# Designing a nanobody against an ascorbate-specific EIIA protein

A protein surface that mixes oily side chains with charged and polar groups poses a chemical problem. Covering the oily parts pays, but stripping water from the polar parts costs energy unless a binder supplies new partners. This site on the ascorbate-specific PTS system EIIA component from Bacillota is such a surface, built from helices and loops.

Our binder is a 113-residue nanobody. All structures and outcomes here are computed predictions, untested by experiment.

Target sequence: MIEYKYIQVKDAIKDWKEAIRIGAKPLLEDNIISDNYIEQMINNVIKMGPYIVIAENIAIPHARPEDGAYKSAISILKLRDKVKFGEERQVNTIIVLASANDEKHIETLKKISNVLSDKTNYNKLINTESVAEIYNIWNHKD

Starting nanobody: EVQLVESGGGVVQPGGSLRLSCVASRISLEGYFLAWYRQTPGNQRDWLATISLLGYADYADSVKGRFTVSRDNAKNTVYLQMNSLRPEDTALYYCRDPDFDYWGQGTLVTVSS

Predicted complex (target, then binder):
Amino acid sequence: MIEYKYIQVKDAIKDWKEAIRIGAKPLLEDNIISDNYIEQMINNVIKMGPYIVIAENIAIPHARPEDGAYKSAISILKLRDKVKFGEERQVNTIIVLASANDEKHIETLKKISNVLSDKTNYNKLINTESVAEIYNIWNHKD
Amino acid sequence: EVQLVESGGGVVQPGGSLRLSCVASRISLEGYFLAWYRQTPGNQRDWLATISLLGYADYADSVKGRFTVSRDNAKNTVYLQMNSLRPEDTALYYCRDPDFDYWGQGTLVTVSS
Repeated sequence: MIEYKYIQVKDAIKDWKEAIRIGAKPLLEDNIISDNYIEQMINNVIKMGPYIVIAENIAIPHARPEDGAYKSAISILKLRDKVKFGEERQVNTIIVLASANDEKHIETLKKISNVLSDKTNYNKLINTESVAEIYNIWNHKD
Repeated sequence: EVQLVESGGGVVQPGGSLRLSCVASRISLEGYFLAWYRQTPGNQRDWLATISLLGYADYADSVKGRFTVSRDNAKNTVYLQMNSLRPEDTALYYCRDPDFDYWGQGTLVTVSS
């Protein structure tokens, strides 16, 4: 589901728009997504609020496959200093989701939900700065 | 094939409460975002609240503190608890899946003395 090159650890990011852009960059560089896909992820947050904040510290920016996702993958941007999404939400983990079609989109969201519903996985993800530990959460769990 | 069905609308006095339900069929709500919107005649649908796949919720300023969204995946249902209702809350209320743009048919809420 995720490759090592899609995992980034950084100190801080200016704002939530930049967090989405930086988080998406490895997927853009590998032609998984288009520039329009990034713009649509940002527009979704502007239009519908920070609904992509799915738990404390975790956001999952995404758009629809038609917006410019050519393959299915996720990227993870881990921040040592939290970034604000809206007035009251802060995250240190940005999981950018790209899905090639509607079926894969649902499958990936279900997997994210299953992985993060485990409190051990959730706590490890939000507290670790290790690329290897992040990789193992997604590839070690069923 | 996905269907969202709203219910629980009705007539209520100002200051009253109602609880709306959005029941999904043909899909499990696990892994889905759901949102509530409302519409008055001649106007666009206004976003009210969204609940994430893990139960994290956001609200429009106009309803914050008065409305609460929740989900019960075992019943395949999302709820909108509406308290301290005002005449301005009179509208047709919709639930929506923003990821796939599925809409329910709506349930009417009328707040009048």

Residues are numbered sequentially along each chain, not by an antibody scheme. Mutations are always in the nanobody, whose binding loops are CDR1, CDR2 and CDR3. Each mutant is compared with the parent, the best design so far.

1. E30T shortens a CDR1 glutamate that only grazes the target's K110, S113 and N114. Is this a stronger binder, a weaker binder, or no change? Prediction: no change, so the parent stays. Threonine grazes the same residues, suggesting that the charge contributes little here. Elsewhere, binder R96 sits near the like-charged target R64, and binder D99 stops resting against target H105.

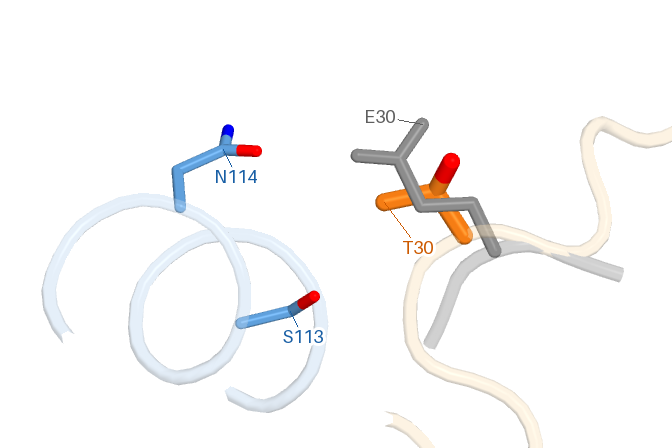
E30T beside target S113 and N114, with the old side chain gray, the new one orange and target residues blue. Here and below, any dashes link polar atoms that lie close in one sampled model; a bond that most other predictions lack is treated as absent in the text.

2. D58E lengthens a CDR2 aspartate that touches target P50 and forms a salt bridge with target R89. Is complex formation favored or disfavored? Prediction: neither, and the parent stays. Glutamate keeps both interactions, so there seems to be room for its extra carbon but no reward for it.

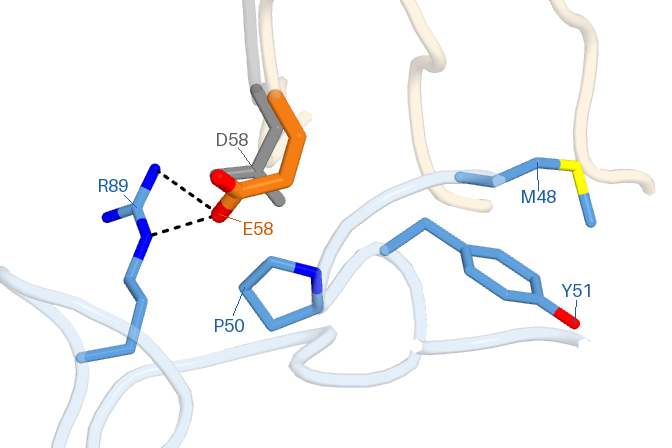
D58E with target M48, P50, Y51 and R89.

3. D58R reverses the charge of that same aspartate, the partner of target R89. Would it disrupt binding? Prediction: no, it enhances binding, and this mutant becomes the parent. The salt bridge is gone, but arginine lies against target P50 and R89, and binder D99 gains a hydrogen bond to target Y51 while losing its packing against H105. The contacts do not fully explain the gain, though the salt bridge is apparently dispensable.

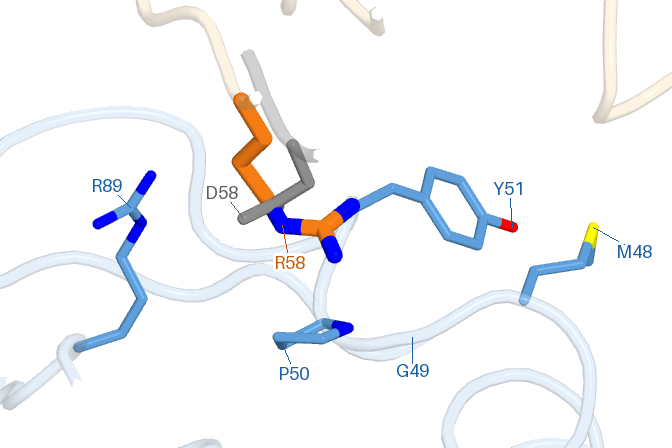
D58R with target M48, G49, P50, Y51 and R89.

4. F33R and Y56I replace two aromatic residues. F33 in CDR1 contacts target Y51, I54, I60 and H62, while Y56 in CDR2 covers target V53 through E56 and R89. If the binder carried both, would binding get stronger? Prediction: no, it would weaken greatly, and the pair is dropped. No reliable bound arrangement emerges, so there are no new contacts to read. Burying a charge among F33's largely hydrophobic neighbors is a plausible cause, but neither mutation is isolated.

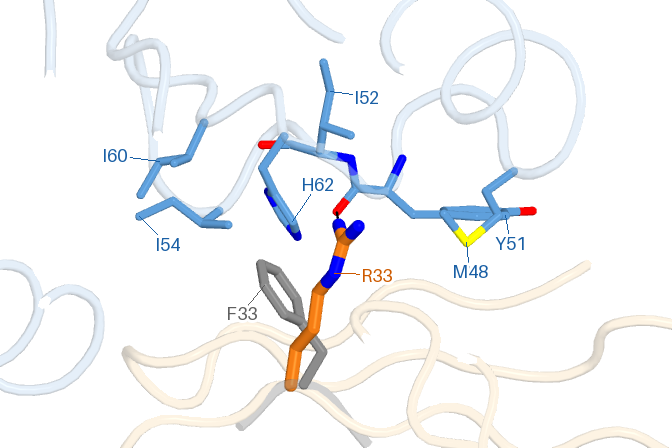
F33R with target Y51, I54, I60 and H62.

5. P98L replaces a CDR3 proline that touches target Y51. Does it belong under stronger binder, weaker binder, or no change? Prediction: stronger binder, and the new parent. Leucine reaches both M48 and Y51 on the target, and probably fits this hydrophobic patch better. Other shifts may matter too: binder K64 gains a salt bridge to target E88, binder F33 trades target I60 for L109, and binder D99 loses its hydrogen bond to target Y51.

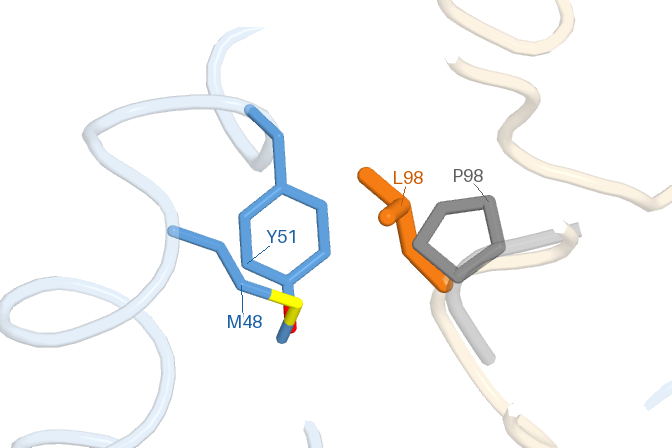
P98L with target M48 and Y51.

6. Y56L removes the CDR2 ring lying across target V53, I54, A55, E56 and R89. Does this favor or disfavor the complex? Prediction: neither, so tyrosine stays. Leucine keeps all those neighbors except E56, which suggests that hydrophobic bulk can do this job without a ring or hydroxyl.

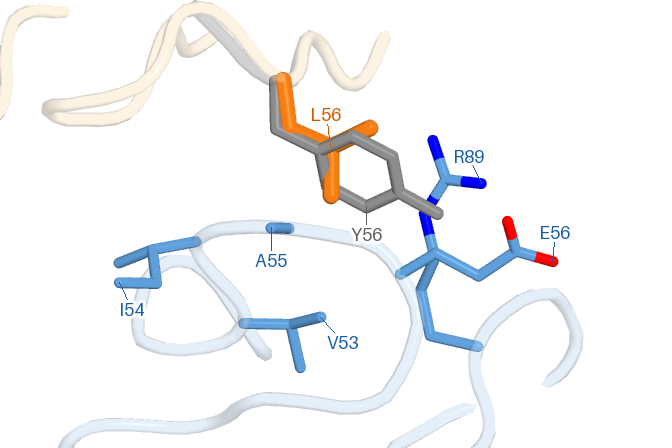
Y56L with target V53, I54, A55, E56 and R89.

7. L53I moves the branch point of a CDR2 side chain that meets target I54, L109 and S113. Would binding be disrupted? Prediction: no, it looks undisturbed, and the parent is unchanged. Isoleucine holds on to I54 and S113 but loses L109, apparently a minor contact for this position.

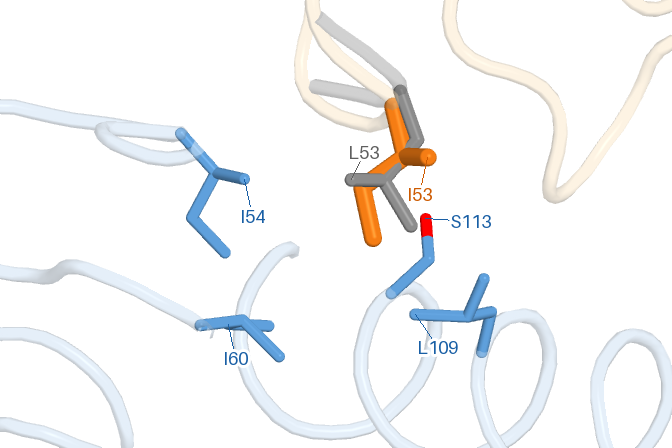
L53I with target I54, I60, L109 and S113.

8. R96K and L98F both alter CDR3, where R96 just brushes target M48 and L98 sits against target M48 and Y51. Would carrying both strengthen binding? Prediction: no, it would weaken instead, so neither is kept. Lysine and phenylalanine have the same partners as their predecessors, leaving the loss unexplained by contacts. The ring may fit less comfortably, or the arginine may help support the loop.

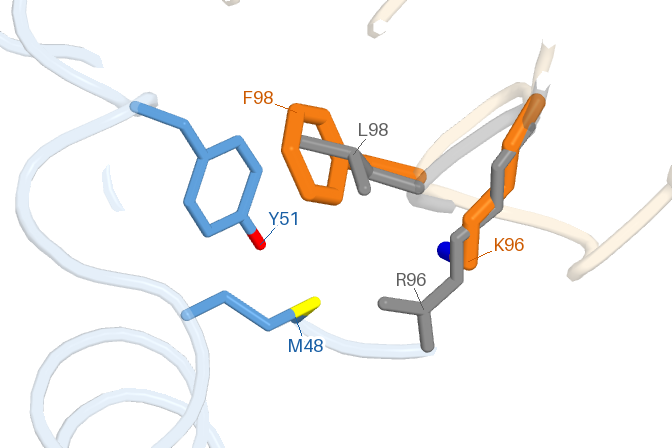
L98F and R96K with target M48 and Y51.

9. Y32S swaps a CDR1 tyrosine resting on target I106 for a small polar residue. Is the result stronger, weaker, or unchanged binding? Prediction: unchanged, and the parent stays. Serine makes no lasting contact with the target, while binder S28 picks up target K110. Either the ring contributes little or the new contact may offset its loss.

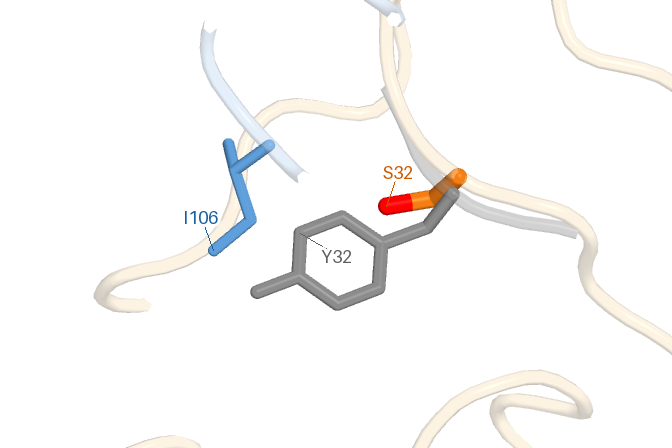
Y32S with target I106.

10. F100I replaces the CDR3 phenylalanine that lies against the target's helical residues D102, H105 and I106. Is complex formation favored or disfavored? Prediction: strongly disfavored, so phenylalanine stays. Isoleucine loses those contacts and merely skims target R64. Binder E30 also loses target K110, and binder F33 and L53 lose target L109, although F33 regains I60. The broad, flat ring probably seats the nanobody against the helix in a way that hydrophobicity alone cannot.

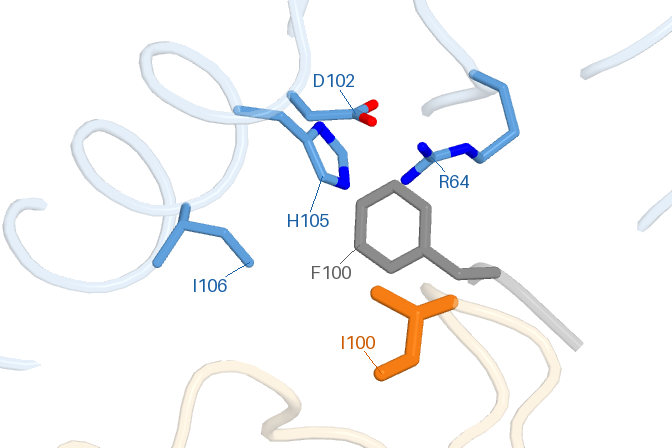
F100I with target R64, D102, H105 and I106.

11. E30A and R58L remove two charges. In the parent, E30 leans on target K110, and R58 on target G49 and P50. Would the pair disrupt binding? Prediction: yes, binding is weaker, and the parent stands. Alanine only brushes target K110 and S113, while leucine contacts target P50 and Y51. Lost packing at either position could be responsible.

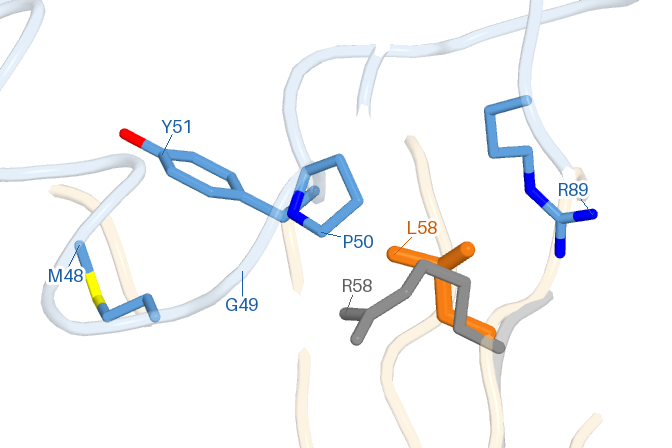
R58L with target M48, G49, P50, Y51 and R89.

12. Y32R and L53I change the tyrosine on target I106 and the leucine on target I54, L109 and S113. With both in place, would binding get stronger? Prediction: yes, and both pass into the new parent. Arginine still contacts I106, and isoleucine keeps I54 and S113. Because L53I alone makes little difference to the same parent, the gain points to Y32R, by itself or in combination. Arginine's long stem may pack while its tip stays in water, but the contacts do not show why that is better.

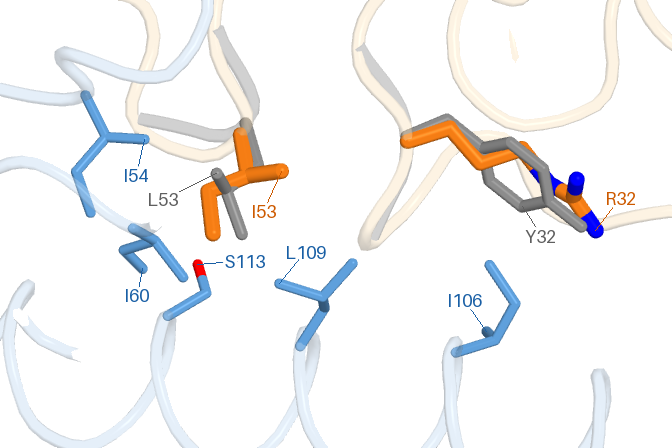
L53I and Y32R with target I54, I60, I106, L109 and S113.

13. F33Y adds a hydroxyl to the CDR1 ring nestled among target Y51, I54, H62 and L109. Which is it: stronger binder, weaker binder, or no change? Prediction: a much weaker binder, which is discarded. Tyrosine loses only L109, a small change for so large an effect. A likely reading is that this pocket lacks the room or the hydrogen-bond partner for a polar tip.

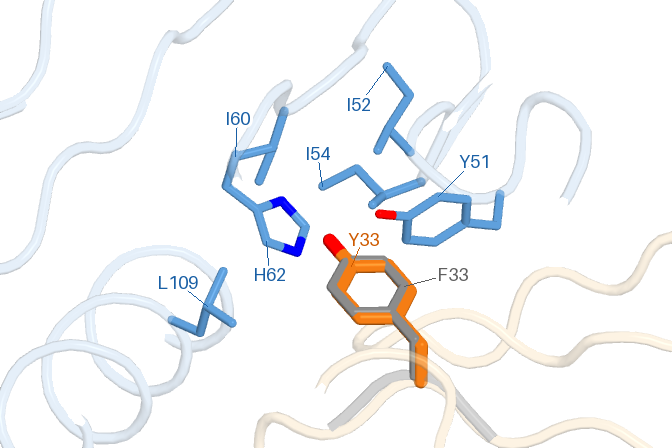
F33Y with target Y51, I54, H62 and L109.

14. E30W and R58W put tryptophans where E30 meets target K110 and R58 meets target G49 and P50. Do they favor or disfavor the complex? Prediction: they disfavor it, and the parent stays. W30 contacts target K110 and N114. W58 leaves G49 and P50 for target R89, which loses its hydrogen bond to the backbone of binder A57. Crowding there could explain the loss, though W30 may also contribute.

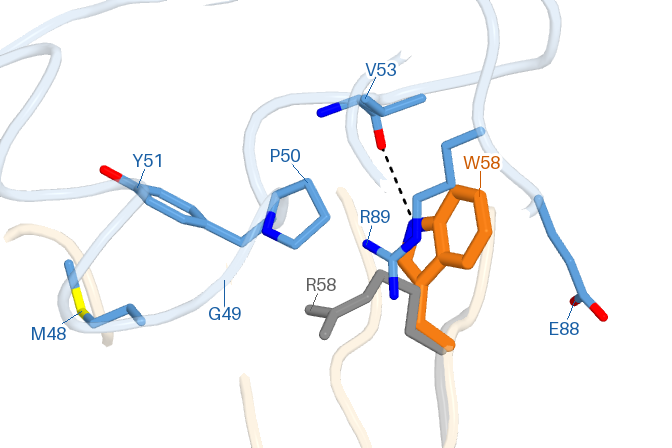
R58W with target G49, P50, E88 and R89.

15. Y56N and F100V shrink two rings, with Y56 spanning target V53 through E56 and R89, and F100 touching target R64, D102, H105 and I106. Would they disrupt binding? Prediction: yes, severely, so both are dropped. Asparagine retains only I54, and valine only R64. Binder D99 loses its hydrogen bond to target H105, binder R58 loses target G49, and binder F33 shifts from target L109 to I60. The resemblance to F100I suggests that losing that ring matters, but the share due to Y56N is unknown.

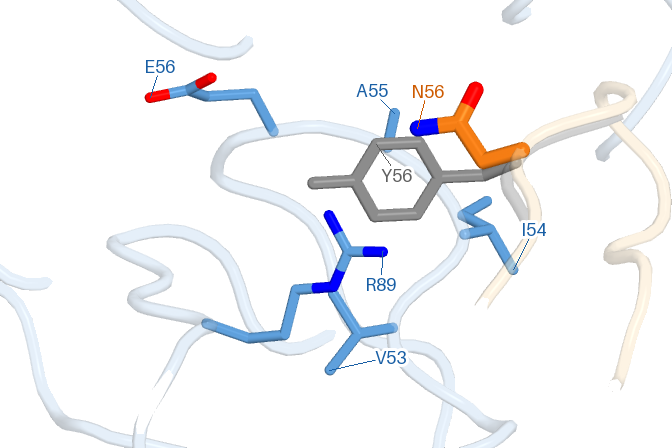
Y56N with target V53, I54, A55, E56 and R89.

16. I53V trims a carbon from the CDR2 isoleucine touching target I54 and S113. If the binder carried it, would binding strengthen? Prediction: no, it would stay about the same, and isoleucine remains. Valine keeps only I54, suggesting that reaching S113 from here is optional.

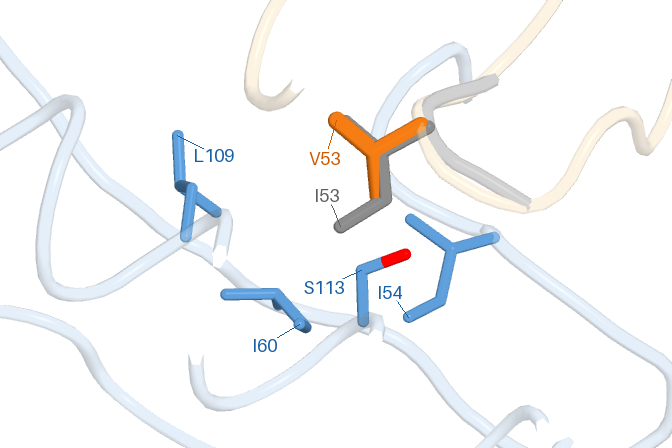
I53V with target I54, I60, L109 and S113.

The best design overall is mutant 12, which carries Y32R, L53I, D58R and P98L. It is predicted to bind far better than the starting nanobody, with a confidently modelled interface.

Final nanobody: EVQLVESGGGVVQPGGSLRLSCVASRISLEGRFLAWYRQTPGNQRDWLATISILGYARYADSVKGRFTVSRDNAKNTVYLQMNSLRPEDTALYYCRDLDFDYWGQGTLVTVSS

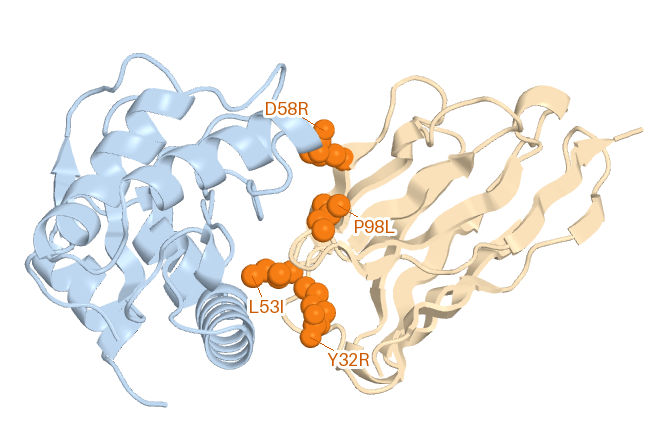
The final complex, with the target pale blue, the binder pale orange and the side chains that differ from the start as orange spheres.

Against this target, the predictions most clearly favor phenylalanine at binder positions 33 and 100. The first sits among target Y51, I54, H62 and L109, and the second against target R64, D102, H105 and I106. Around them, the predictions favor leucine over proline at binder position 98, accept leucine, isoleucine or valine at 53, and accept tyrosine or leucine at 56. Arginine does best among the residues tried at 58 and, alongside I53, at 32, for reasons that remain unclear.

Hydrogen bonds complete the modelled interface: binder S52 to the backbone of target I54, the backbone of binder A57 to target R89, and binder D99 to target H62 and H105. No mutant tests these positions directly.

The predictions argue against a polar tip at binder position 33 and a smaller, branched side chain at 100. More tentatively, since the evidence comes from paired mutations, they discourage bulky rings at 58 and 98. They favor keeping both phenylalanines in place and tuning the more tolerant positions around them.